# An antibody Fv against a TraR/DksA family transcriptional regulator

The binder covers a largely helical surface of this gammaproteobacterial regulator. On one side are the target's N-terminal helix and a helix from the middle of its sequence, where leucines lie among polar and charged residues. On the other is a short, alanine-rich helix that runs into a leucine-proline-tryptophan loop, with the C-terminal helix nearby.

Target sequence: MNANDTIREQLQSLAAELQHRLERISAHERHEEGPPSQDFAEQATERENDDVIGALAVDTRHQLGLVRKALERLDAGEYGLCVECGEPIAPARLAALPWAQLCVKCAAQREKR

Starting Fv: VH: EVQLVESGGGLVQPGGSLRLSCAASGFPFKKFAMSWVRQAPGKGLEWVSVILEEDDTDYADSVKGRFTISRHNSKNTLYLQMNSLRAEDTAVYYCARINFPESVWGQGTTVTVSS VL: DIVMTQSPSFLSASVGDRVTITCRASQGVSFLTVAWYQQKPGKAPKLLIYATILLHSGVPSRFSGSGSGTEFTLTISSLQPEDFATYYCQQTDEEGRLTFGQGTKLEIK

A model of the two together, with the target as the first chain:
């Protein structure tokens, strides 16, 4: 088994877990786990929880997207190339951040924009 | 079997210098980011430095300008050159490979800065 | 620089209790880069959870993680005597810098 097969397995496991997390968050957003409380104080607390859960769903979808994009790039033979400048991403950076799409230089430039 | 073994710790006077070494085995050393993490007696973990490639390094503010991380890839060895040592640098120093999804740590080497 | 702040700093609980340790980042971070460590006295830290939610190999299922944005939690669903330890959250940024929380010492009553 080569290094890309190992990275692929790790990213696939992560994507599956993130998908499960997103499904549980989405079920809670629809209140499938129970009706809303009738108490005003409890309703205000539930609305705060709904807002937090909505932000978690957005963040989970974004992170799942990064992982899925890395898997697509593995399949296309493009994994490990910076999407902005085309140069190889350092192996140590990919070991730390397997979903990285940018080299350190381009990532730093994106942060300044 | 992945192993990290630190050495080079000891007692040193304030203002002195010391070089820590970390011998790595069991993995393709040059492909991994390597870190130094320290822990003062009775205190929490404090990141010290990271090296991704020989010229891709970073440091905690508390050690910047005094410590230099480096690696010798053909010897599978990580280094930390510590200059202008202070009493607050007293700690156990760990060599670590903290990379997704794994974490490998050495046993630590103790640095004591005291008059 | 990102600062990770844990609460509580000390926690005392009984065997069988559910405990929760919280870590707050000073700015939003990718939960893919957040990990939790367990450290027992005189030993190096041991990875428990990576990517906020994934158990490292060999870690008991009573450990779980959650969080996103700025707030992350470690939960032990049924505390065991061997869980006496100090727990750290840790984040890795885009440049490879590591940040640890200050630690939570868990004592078993």
């Amino acid at each position: 088994m080569n290094a890309n097969d190992t990275i692929r397995e790790q990213l696939q496991s992560l994507a599956a877990e993130l998908q499960h997390r997103l499904e549980r968050i989405s079920a809670h957003e629809r209140h499938e786990e129970g009706p809303p409380s009738q108490d005003f104080a409890e309703q205000a607390t539930e609305r705060e929880n709904d807002d937090v859960i909505g932000a978690l769903a957005v963040d989970t979808r974004h992170q799942l997207g990064l992982v899925r994009k890395a898997l697509e790039r593995l399949d296309a033979g493009e994994y490990g190339l910076c999407v902005e400048c085309g140069e190889p991403i350092a192996p140590a950076r990919l070991a730390a951040l397997p979903w990285a799409q940018l080299c350190v230089k381009c990532a730093a430039q994106r942060e300044k924009r | 079997e992945v192993q990290l073994v630190e050495s080079g710790g000891g007692l040193v006077q304030p203002g002195g210098s010391l070089r820590l070494s970390c011998a790595a085995s069991g993995f393709p050393f040059k492909k991994f980011a390597m870190s130094w993490v320290r822990q003062a007696p009775g205190k929490g973990l404090e990141w010290v430095s990271v090296i991704l490639e020989e010229d891709d390094t970073d440091y905690a503010d508390s050690v910047k300008g005094r410590f230099t991380i480096s690696r010798h890839n053909s010897k599978n060895t990580l280094y930390l050159q510590m200059n202008s040592l202070r009493a607050e640098d007293t700690a156990v120093y760990y060599c670590a490979r903290i990379n997704f999804p794994e974490s490998v740590w050495g046993q630590g080497t103790t640095v004591t800065v005291s008059s | 620089d990102i600062v990770m702040t844990q609460s509580p700093s000390f926690l005392s609980a009984s065997v069988g209790d559910r405990v929760t340790i919280t870590c707050r980042a000073s700015q939003g971070v990718s939960f893919l880069t957040v990990a939790w460590y367990q450290q027992k006295p005189g030993k190096a830290p041991k990875l428990l959870i990576y990517a906020t939610i994934l158990l490292h190999s060999g870690v008991p299922s009573r450990f779980s993680g959650s969080g996103s944005g700025t707030e992350f939690t470690l939960t032990i669903s049924s505390l065991q005597p061997e869980d006496f330890a100090t727990y750290y959250c840790q984040q890795t940024d885009e440049e490879g810098r590591l940040t640890f929380g200050q630690g939570t010492k868990l004592e078993i009553k």

Residues are numbered sequentially along each chain, without an antibody numbering scheme. Every structure and binding outcome here comes from computer models of the interface, and nothing has been measured.

## Heavy-chain E53K with light-chain L32I/A51S

With heavy-chain E53K and light-chain L32I/A51S, binding to the target drops, per the model. In the starting design, heavy-chain E53 in CDR-H2 rests against target A90. Light-chain L32 in CDR-L1 nestles among target L14, Q63 and W99, and light-chain A51 grazes target L14.

The variant cannot be placed reliably, so there are no new contacts to read. Reversing a charge, moving a side-chain branch toward the backbone or adding a hydroxyl beside a leucine could each be costly. The starting design stays.

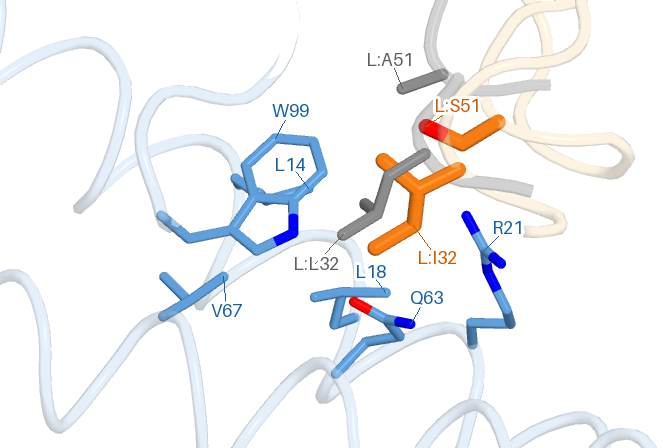
Light-chain L32I/A51S beside target L14, Q63 and W99, with old side chains in gray, new ones in orange and target residues in blue. Dashes in these pictures mark polar contacts in a single prediction; the text goes by what most predictions agree on, which may be fewer bonds.

## Heavy-chain K31N

The predicted effect of heavy-chain K31N on binding is strongly favorable. The contacts hardly explain it: lysine and asparagine at this CDR-H1 position both just brush target P91, A92 and A95, and elsewhere light-chain S68 stops leaning on target D59.

My inference is that a long, positively charged side chain is a liability beside this small nonpolar patch, which has no charge to balance it. K31N is carried forward as the best design so far.

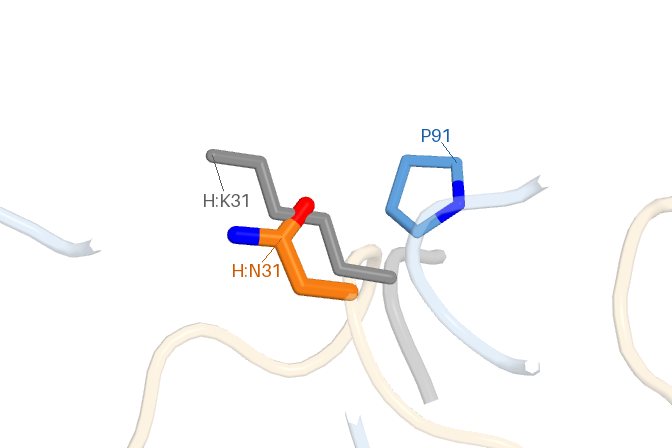
Heavy-chain K31N next to target P91.

## Light-chain F31E

For the light-chain F31E variant, predicted affinity falls sharply relative to the best design so far. This CDR-L1 phenylalanine lies across target L18, D59, T60 and Q63, bridging two helices. With glutamate, the model finds no convincing arrangement of the complex.

The swap removes a broad nonpolar face and would put a carboxylate near target D59, so lost packing and charge repulsion are both plausible. The phenylalanine stays.

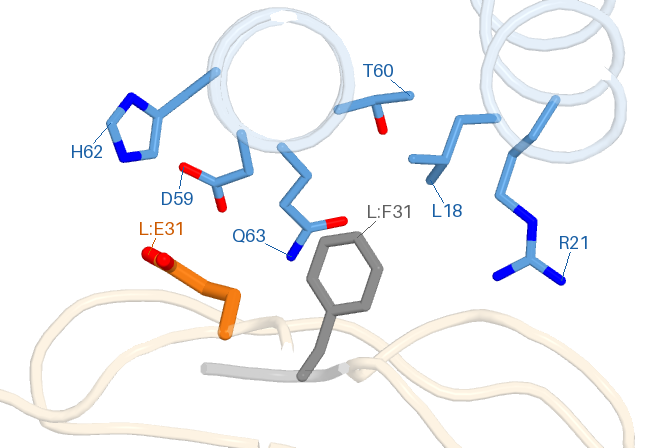
Light-chain F31E among target L18, D59, T60 and Q63.

## Heavy-chain F100L

If you make heavy-chain F100L, modelled binding goes down a long way. F100 in CDR-H3 sits against target L14, P98 and W99, and its backbone hydrogen-bonds to that of target A95. The leucine variant has no dependable binding geometry.

Leucine is still hydrophobic, so being nonpolar appears insufficient here. A flat ring stacks well against proline and tryptophan, and probably spans the gap to the target's N-terminal helix better. The swap is dropped.

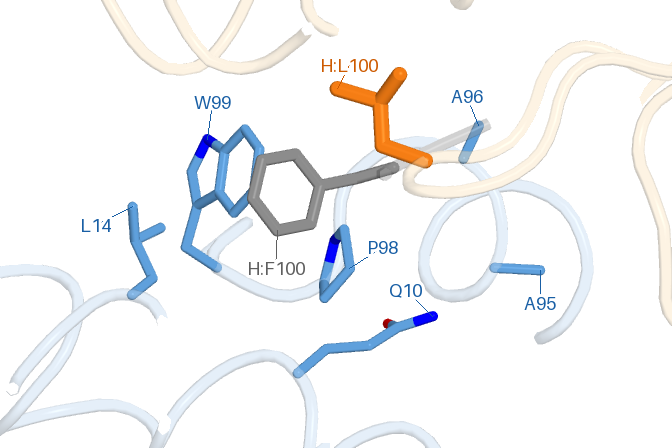
Heavy-chain F100L with target L14, A95, P98 and W99.

## Heavy-chain N99D

Heavy-chain N99D is predicted to bind far more loosely than the best design so far. N99, also in CDR-H3, lies against target A95, and in the starting model it hydrogen-bonds to the backbone of target A96. With aspartate, the placement becomes uncertain.

The two side chains are nearly the same shape, which points to chemistry. Aspartate cannot donate a hydrogen bond to a backbone carbonyl, and its charge is probably expensive to bury against alanines. N99 is kept.

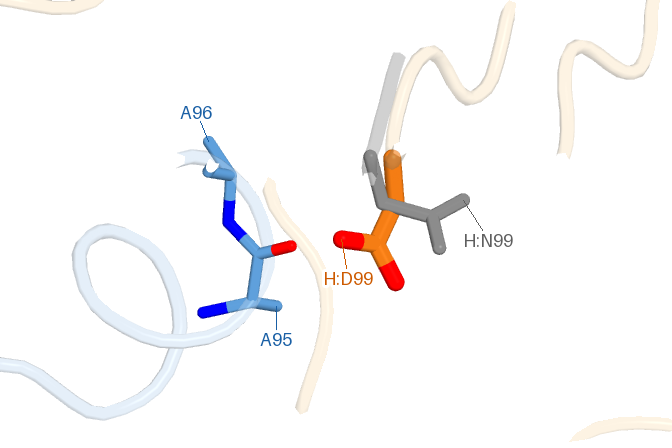
Heavy-chain N99D near target A95 and A96, with the variant laid onto the earlier design's pose.

## Light-chain I53V

With light-chain I53V, computed binding drops. The CDR-L2 isoleucine leans on target R21. Valine keeps that contact and even adds a hydrogen bond to the arginine through its backbone.

The contacts therefore do not account for the loss, although the shorter side chain may cover less of the arginine's aliphatic stem. Isoleucine stays.

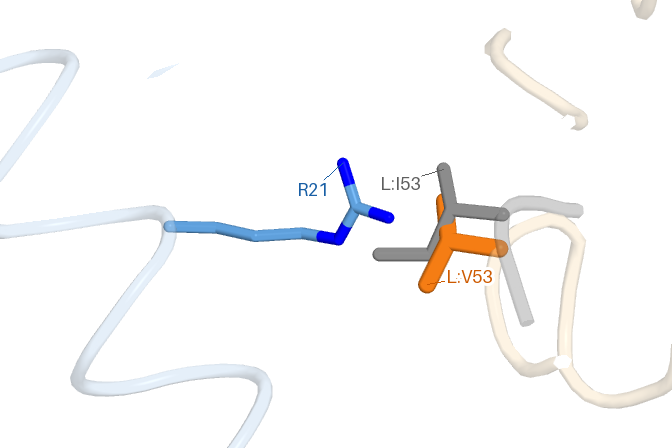
Light-chain I53V against target R21.

## Heavy-chain L52G with light-chain S30G/F31S

The modelled effect of heavy-chain L52G with light-chain S30G/F31S is unfavorable. Heavy-chain L52 covers target A92 and R93, whereas glycine only skims A92. Light-chain S30G gives up a hydrogen bond to target Q63, and light-chain F31S shrinks a contact across two helices to Q63 alone.

The Fv shifts, bringing heavy-chain V50 and D56 onto target A92 and P91, respectively, and light-chain E95 onto target V104. Meanwhile heavy-chain F32 leaves target A95 and light-chain L32 leaves target L14. The new contacts seem not to repay the lost side chains, though no single swap can be blamed. None is kept.

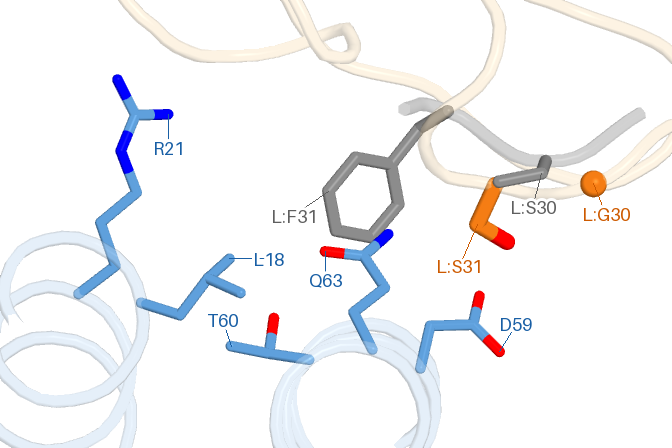
Light-chain S30G/F31S facing target L18, D59, T60 and Q63.

## Heavy-chain E53H

For heavy-chain E53H, predicted affinity falls steeply. In the best design so far, E53 makes only glancing contact with target A90 and P91, yet the histidine variant fails to settle into a credible complex.

Such light contacts do not explain so large an effect. Since the variant containing E53K also fared poorly, the negative charge may matter, or the glutamate may support its own loop. It stays.

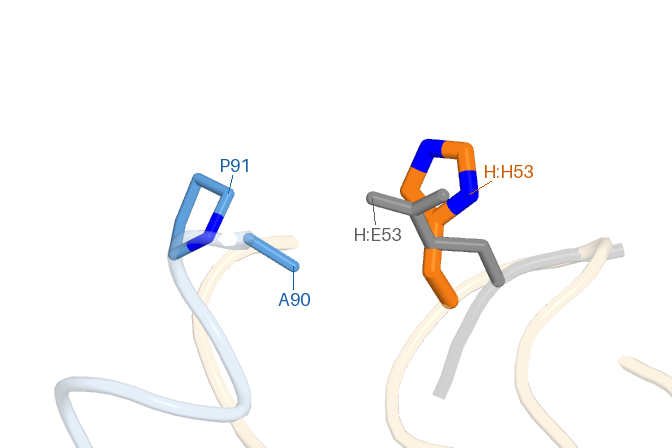
Heavy-chain E53H beside target A90 and P91.

## Heavy-chain F100D with light-chain T33N/L54D

If you combine heavy-chain F100D with light-chain T33N/L54D, predicted binding goes down heavily, and no trustworthy structure emerges. Heavy-chain F100D puts a charge where the ring met target L14, P98 and W99. Light-chain T33 had been just within reach of target L97 and W99, and light-chain L54D introduces an acid where leucine lay against target E17.

Both aspartates look chemically mismatched. Losing the ring might be enough, given F100L, but the effects cannot be separated. The best design so far is unchanged.

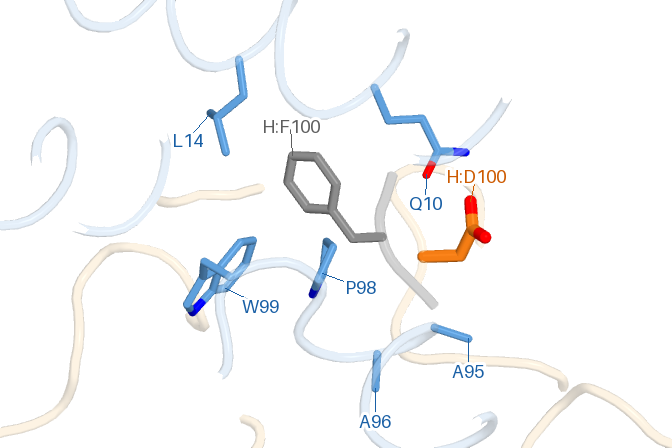
Heavy-chain F100D near target L14, P98 and W99, with the variant laid onto the earlier design's pose.

## Heavy-chain P101S with light-chain L54M/E95L

Heavy-chain P101S with light-chain L54M/E95L is expected to bind more tightly than the best design so far. Heavy-chain S101 hydrogen-bonds to target Q10, which proline simply rested against. Light-chain M54 extends along target S13, L14 and E17, where leucine reached only E17. In CDR-L3, light-chain E95 had grazed target V104, while L95 settles onto target A107 and A108. That swap also removes an acid that lay near target E111 in the starting model.

Elsewhere, heavy-chain E53, D56 and F100 gain contact with target A90, V104 and Q10, respectively, and light-chain E94 loses its salt bridge to target R93. Each swap has a reasonable chemical case, and none can take the credit alone. All three are carried forward.

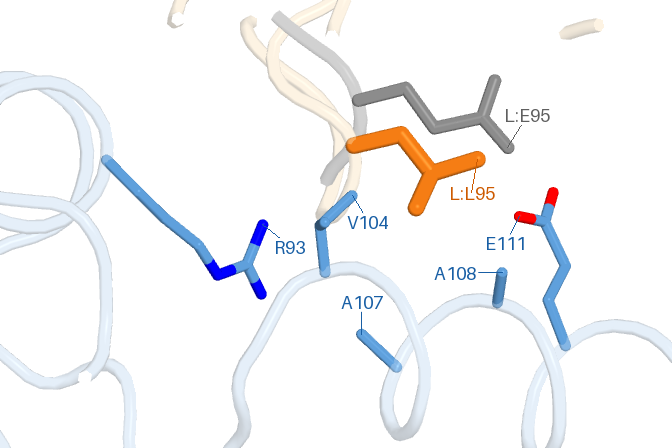
Light-chain E95L with target V104, A107, A108 and E111.

## Heavy-chain L52Q with light-chain E94D/L95D

With heavy-chain L52Q and light-chain E94D/L95D, binding drops markedly, per the model, and the Fv has no well-defined position. Heavy-chain L52Q makes the contact with target A92 and R93 polar. Light-chain E94D shortens a residue whose backbone hydrogen-bonds to target R93, and light-chain L95D puts a charge where leucine met target A107 and A108.

Replacing two nonpolar contacts with polar groups is a likely cause, though the shares are unknown. The variant is set aside.

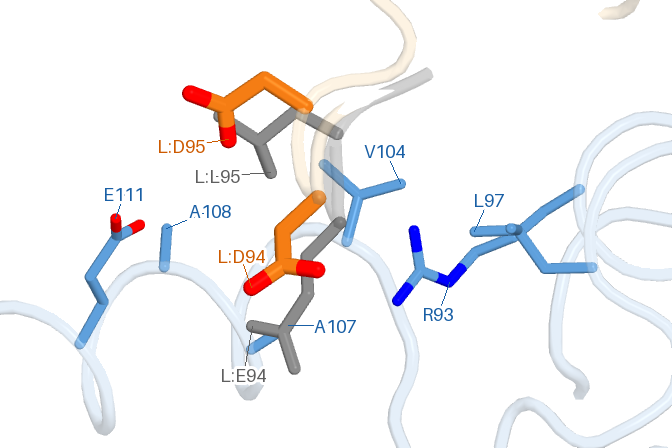
Light-chain E94D/L95D near target R93, A107, A108 and E111.

## Light-chain S30T/L32F/R97W

The computed effect of light-chain S30T/L32F/R97W is unfavorable. T30 loses the serine's hydrogen bond to target Q63 and only brushes target L66. F32 keeps target L14, V67 and W99 but trades Q63 for L66. R97 was marginally in touch with target E111, and W97 finds no lasting partner.

Light-chain F31 and I53 gain target L14, and the light-chain G65 backbone bonds to target R21. However, heavy-chain F100 loses target L14, heavy-chain N31 loses target P91, and light-chain F31 loses target D59. The bulkier CDR-L1 may be nudging its neighbors out of place. These swaps are not kept.

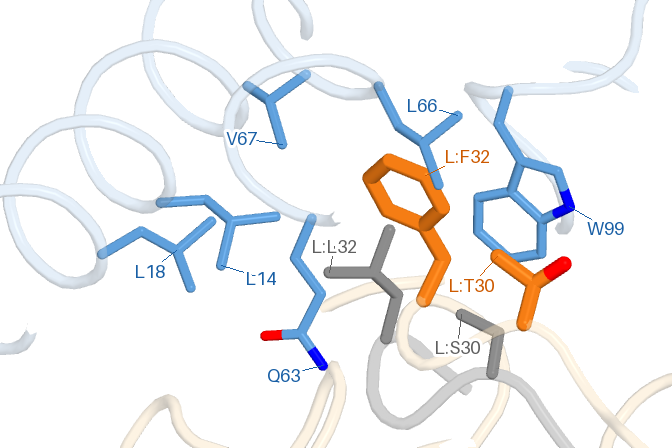
Light-chain S30T/L32F among target L14, Q63, L66, V67 and W99.

## Heavy-chain N31W

For heavy-chain N31W, predicted affinity stays about level. In the best design so far, N31 touches target P91 and shares a backbone hydrogen bond with target A92. Tryptophan instead reaches target A3, near the N-terminus.

That such different side chains do equally well suggests a tolerant position, and fits the idea that K31N helped mainly by removing lysine. Asparagine is retained.

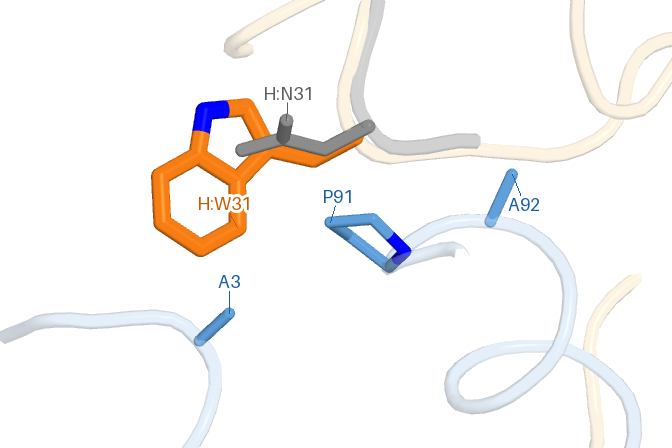
Heavy-chain N31W with target A3, P91 and A92.

## Heavy-chain L52F/E53G/F100I

If you make heavy-chain L52F/E53G/F100I, modelled binding goes down. F52 covers target A92 and R93 much as leucine did, while G53 gives up target A90. I100 holds on to target P98 and W99 but loses Q10, L14 and the backbone hydrogen bond to A95. Heavy-chain N31 also slips off target P91, and light-chain D93 comes close to the like charge of target E111.

The reduced reach of I100 fits a preference for the ring, but E53G also alters a sensitive position, so the cause remains open. The best design so far stands.

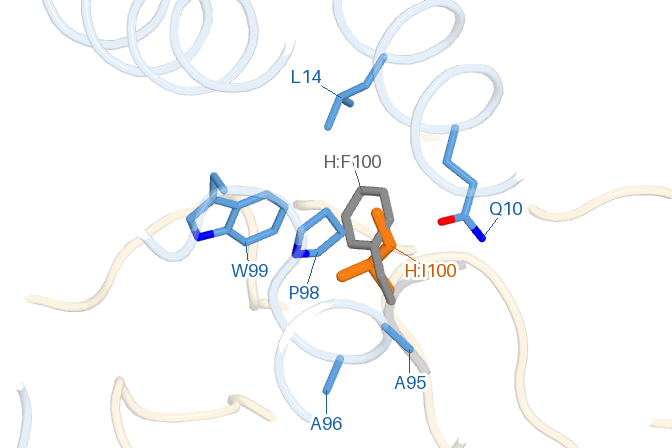
Heavy-chain F100I with target Q10, L14, A95, P98 and W99.

## Light-chain G96L

Light-chain G96L is predicted to bind more tightly than the best design so far. The CDR-L3 glycine makes no consistent contact, whereas leucine reaches target A96 and L97. The salt bridge from light-chain E94 to target R93 returns, although heavy-chain E53 and D56 let go of target A90 and V104.

The leucine probably fills an unused hydrophobic space, and may also steady the loop that carries E94. G96L is carried forward.

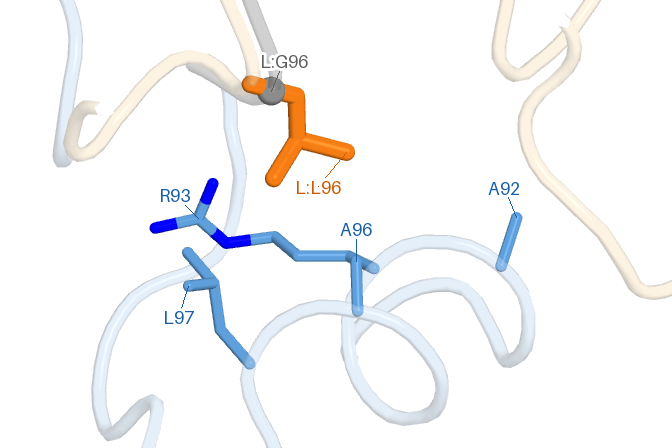
Light-chain G96L beside target R93, A96 and L97.

## Light-chain L96N

With light-chain L96N, predicted binding drops. Asparagine leaves target A96 and L97 to lie against target R93 and hydrogen-bond with it. Light-chain E94 loses its salt bridge to that arginine, and light-chain T33 loses target W99. Heavy-chain A33, L52 and E53 pick up target A92, V104 and A90, respectively.

Since both glycine and asparagine fall short of leucine, this position appears to reward nonpolar bulk more than an added hydrogen bond. Leucine stays.

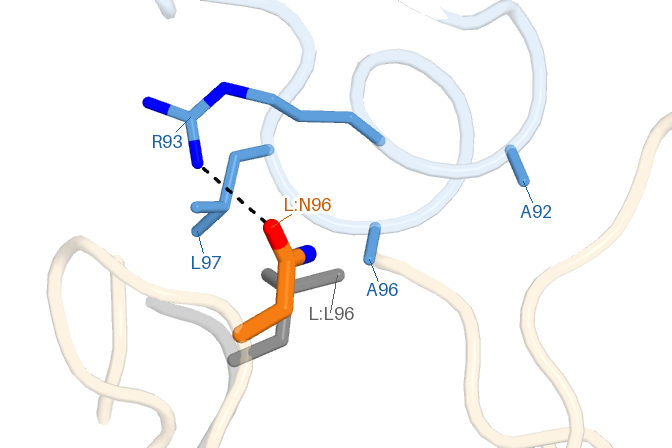
Light-chain L96N beside target R93, A96 and L97.

## The final design

The best design overall carries heavy-chain K31N/P101S and light-chain L54M/E95L/G96L. It is predicted to bind far better than the starting Fv, and its interface is modelled with confidence.

Final Fv: VH: EVQLVESGGGLVQPGGSLRLSCAASGFPFKNFAMSWVRQAPGKGLEWVSVILEEDDTDYADSVKGRFTISRHNSKNTLYLQMNSLRAEDTAVYYCARINFSESVWGQGTTVTVSS VL: DIVMTQSPSFLSASVGDRVTITCRASQGVSFLTVAWYQQKPGKAPKLLIYATIMLHSGVPSRFSGSGSGTEFTLTISSLQPEDFATYYCQQTDELLRLTFGQGTKLEIK

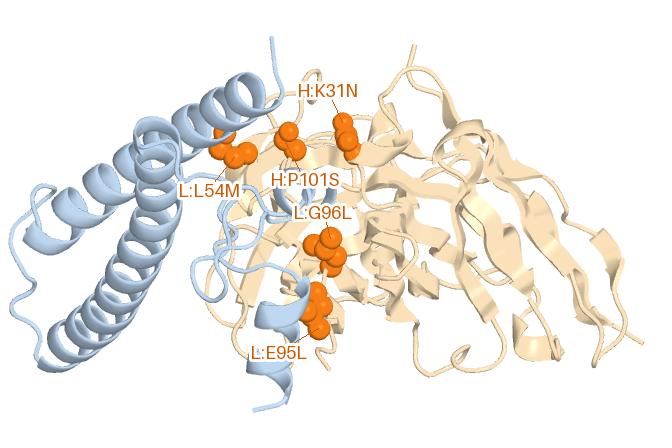
The whole final complex, with the target in pale blue, the binder in pale orange and side chains that differ from the start as orange spheres.

## What this target wants from a binder

The predictions favor two aromatic anchors: heavy-chain F100 against target L14, P98 and W99, and light-chain F31 across target L18, D59, T60 and Q63. Around them they favor aliphatic side chains, notably light-chain L96 on target A96 and L97, and light-chain I53 on target R21. Heavy-chain L52 and light-chain L32, M54 and L95 fit that pattern, though they were only changed in combinations.

The favored polar residues are a neutral asparagine at heavy-chain 99 and, for unclear reasons, glutamate at heavy-chain 53. Heavy-chain S101, light-chain S30 and light-chain E94 pair with target Q10, Q63 and R93, respectively, but their individual value is untested. Heavy-chain position 31 accepts asparagine or tryptophan.

The models argue against lysine at heavy-chain 31, acids at heavy-chain 99 or light-chain 31, smaller replacements for either aromatic anchor, and trading a well-fitted nonpolar contact for a hydrogen bond.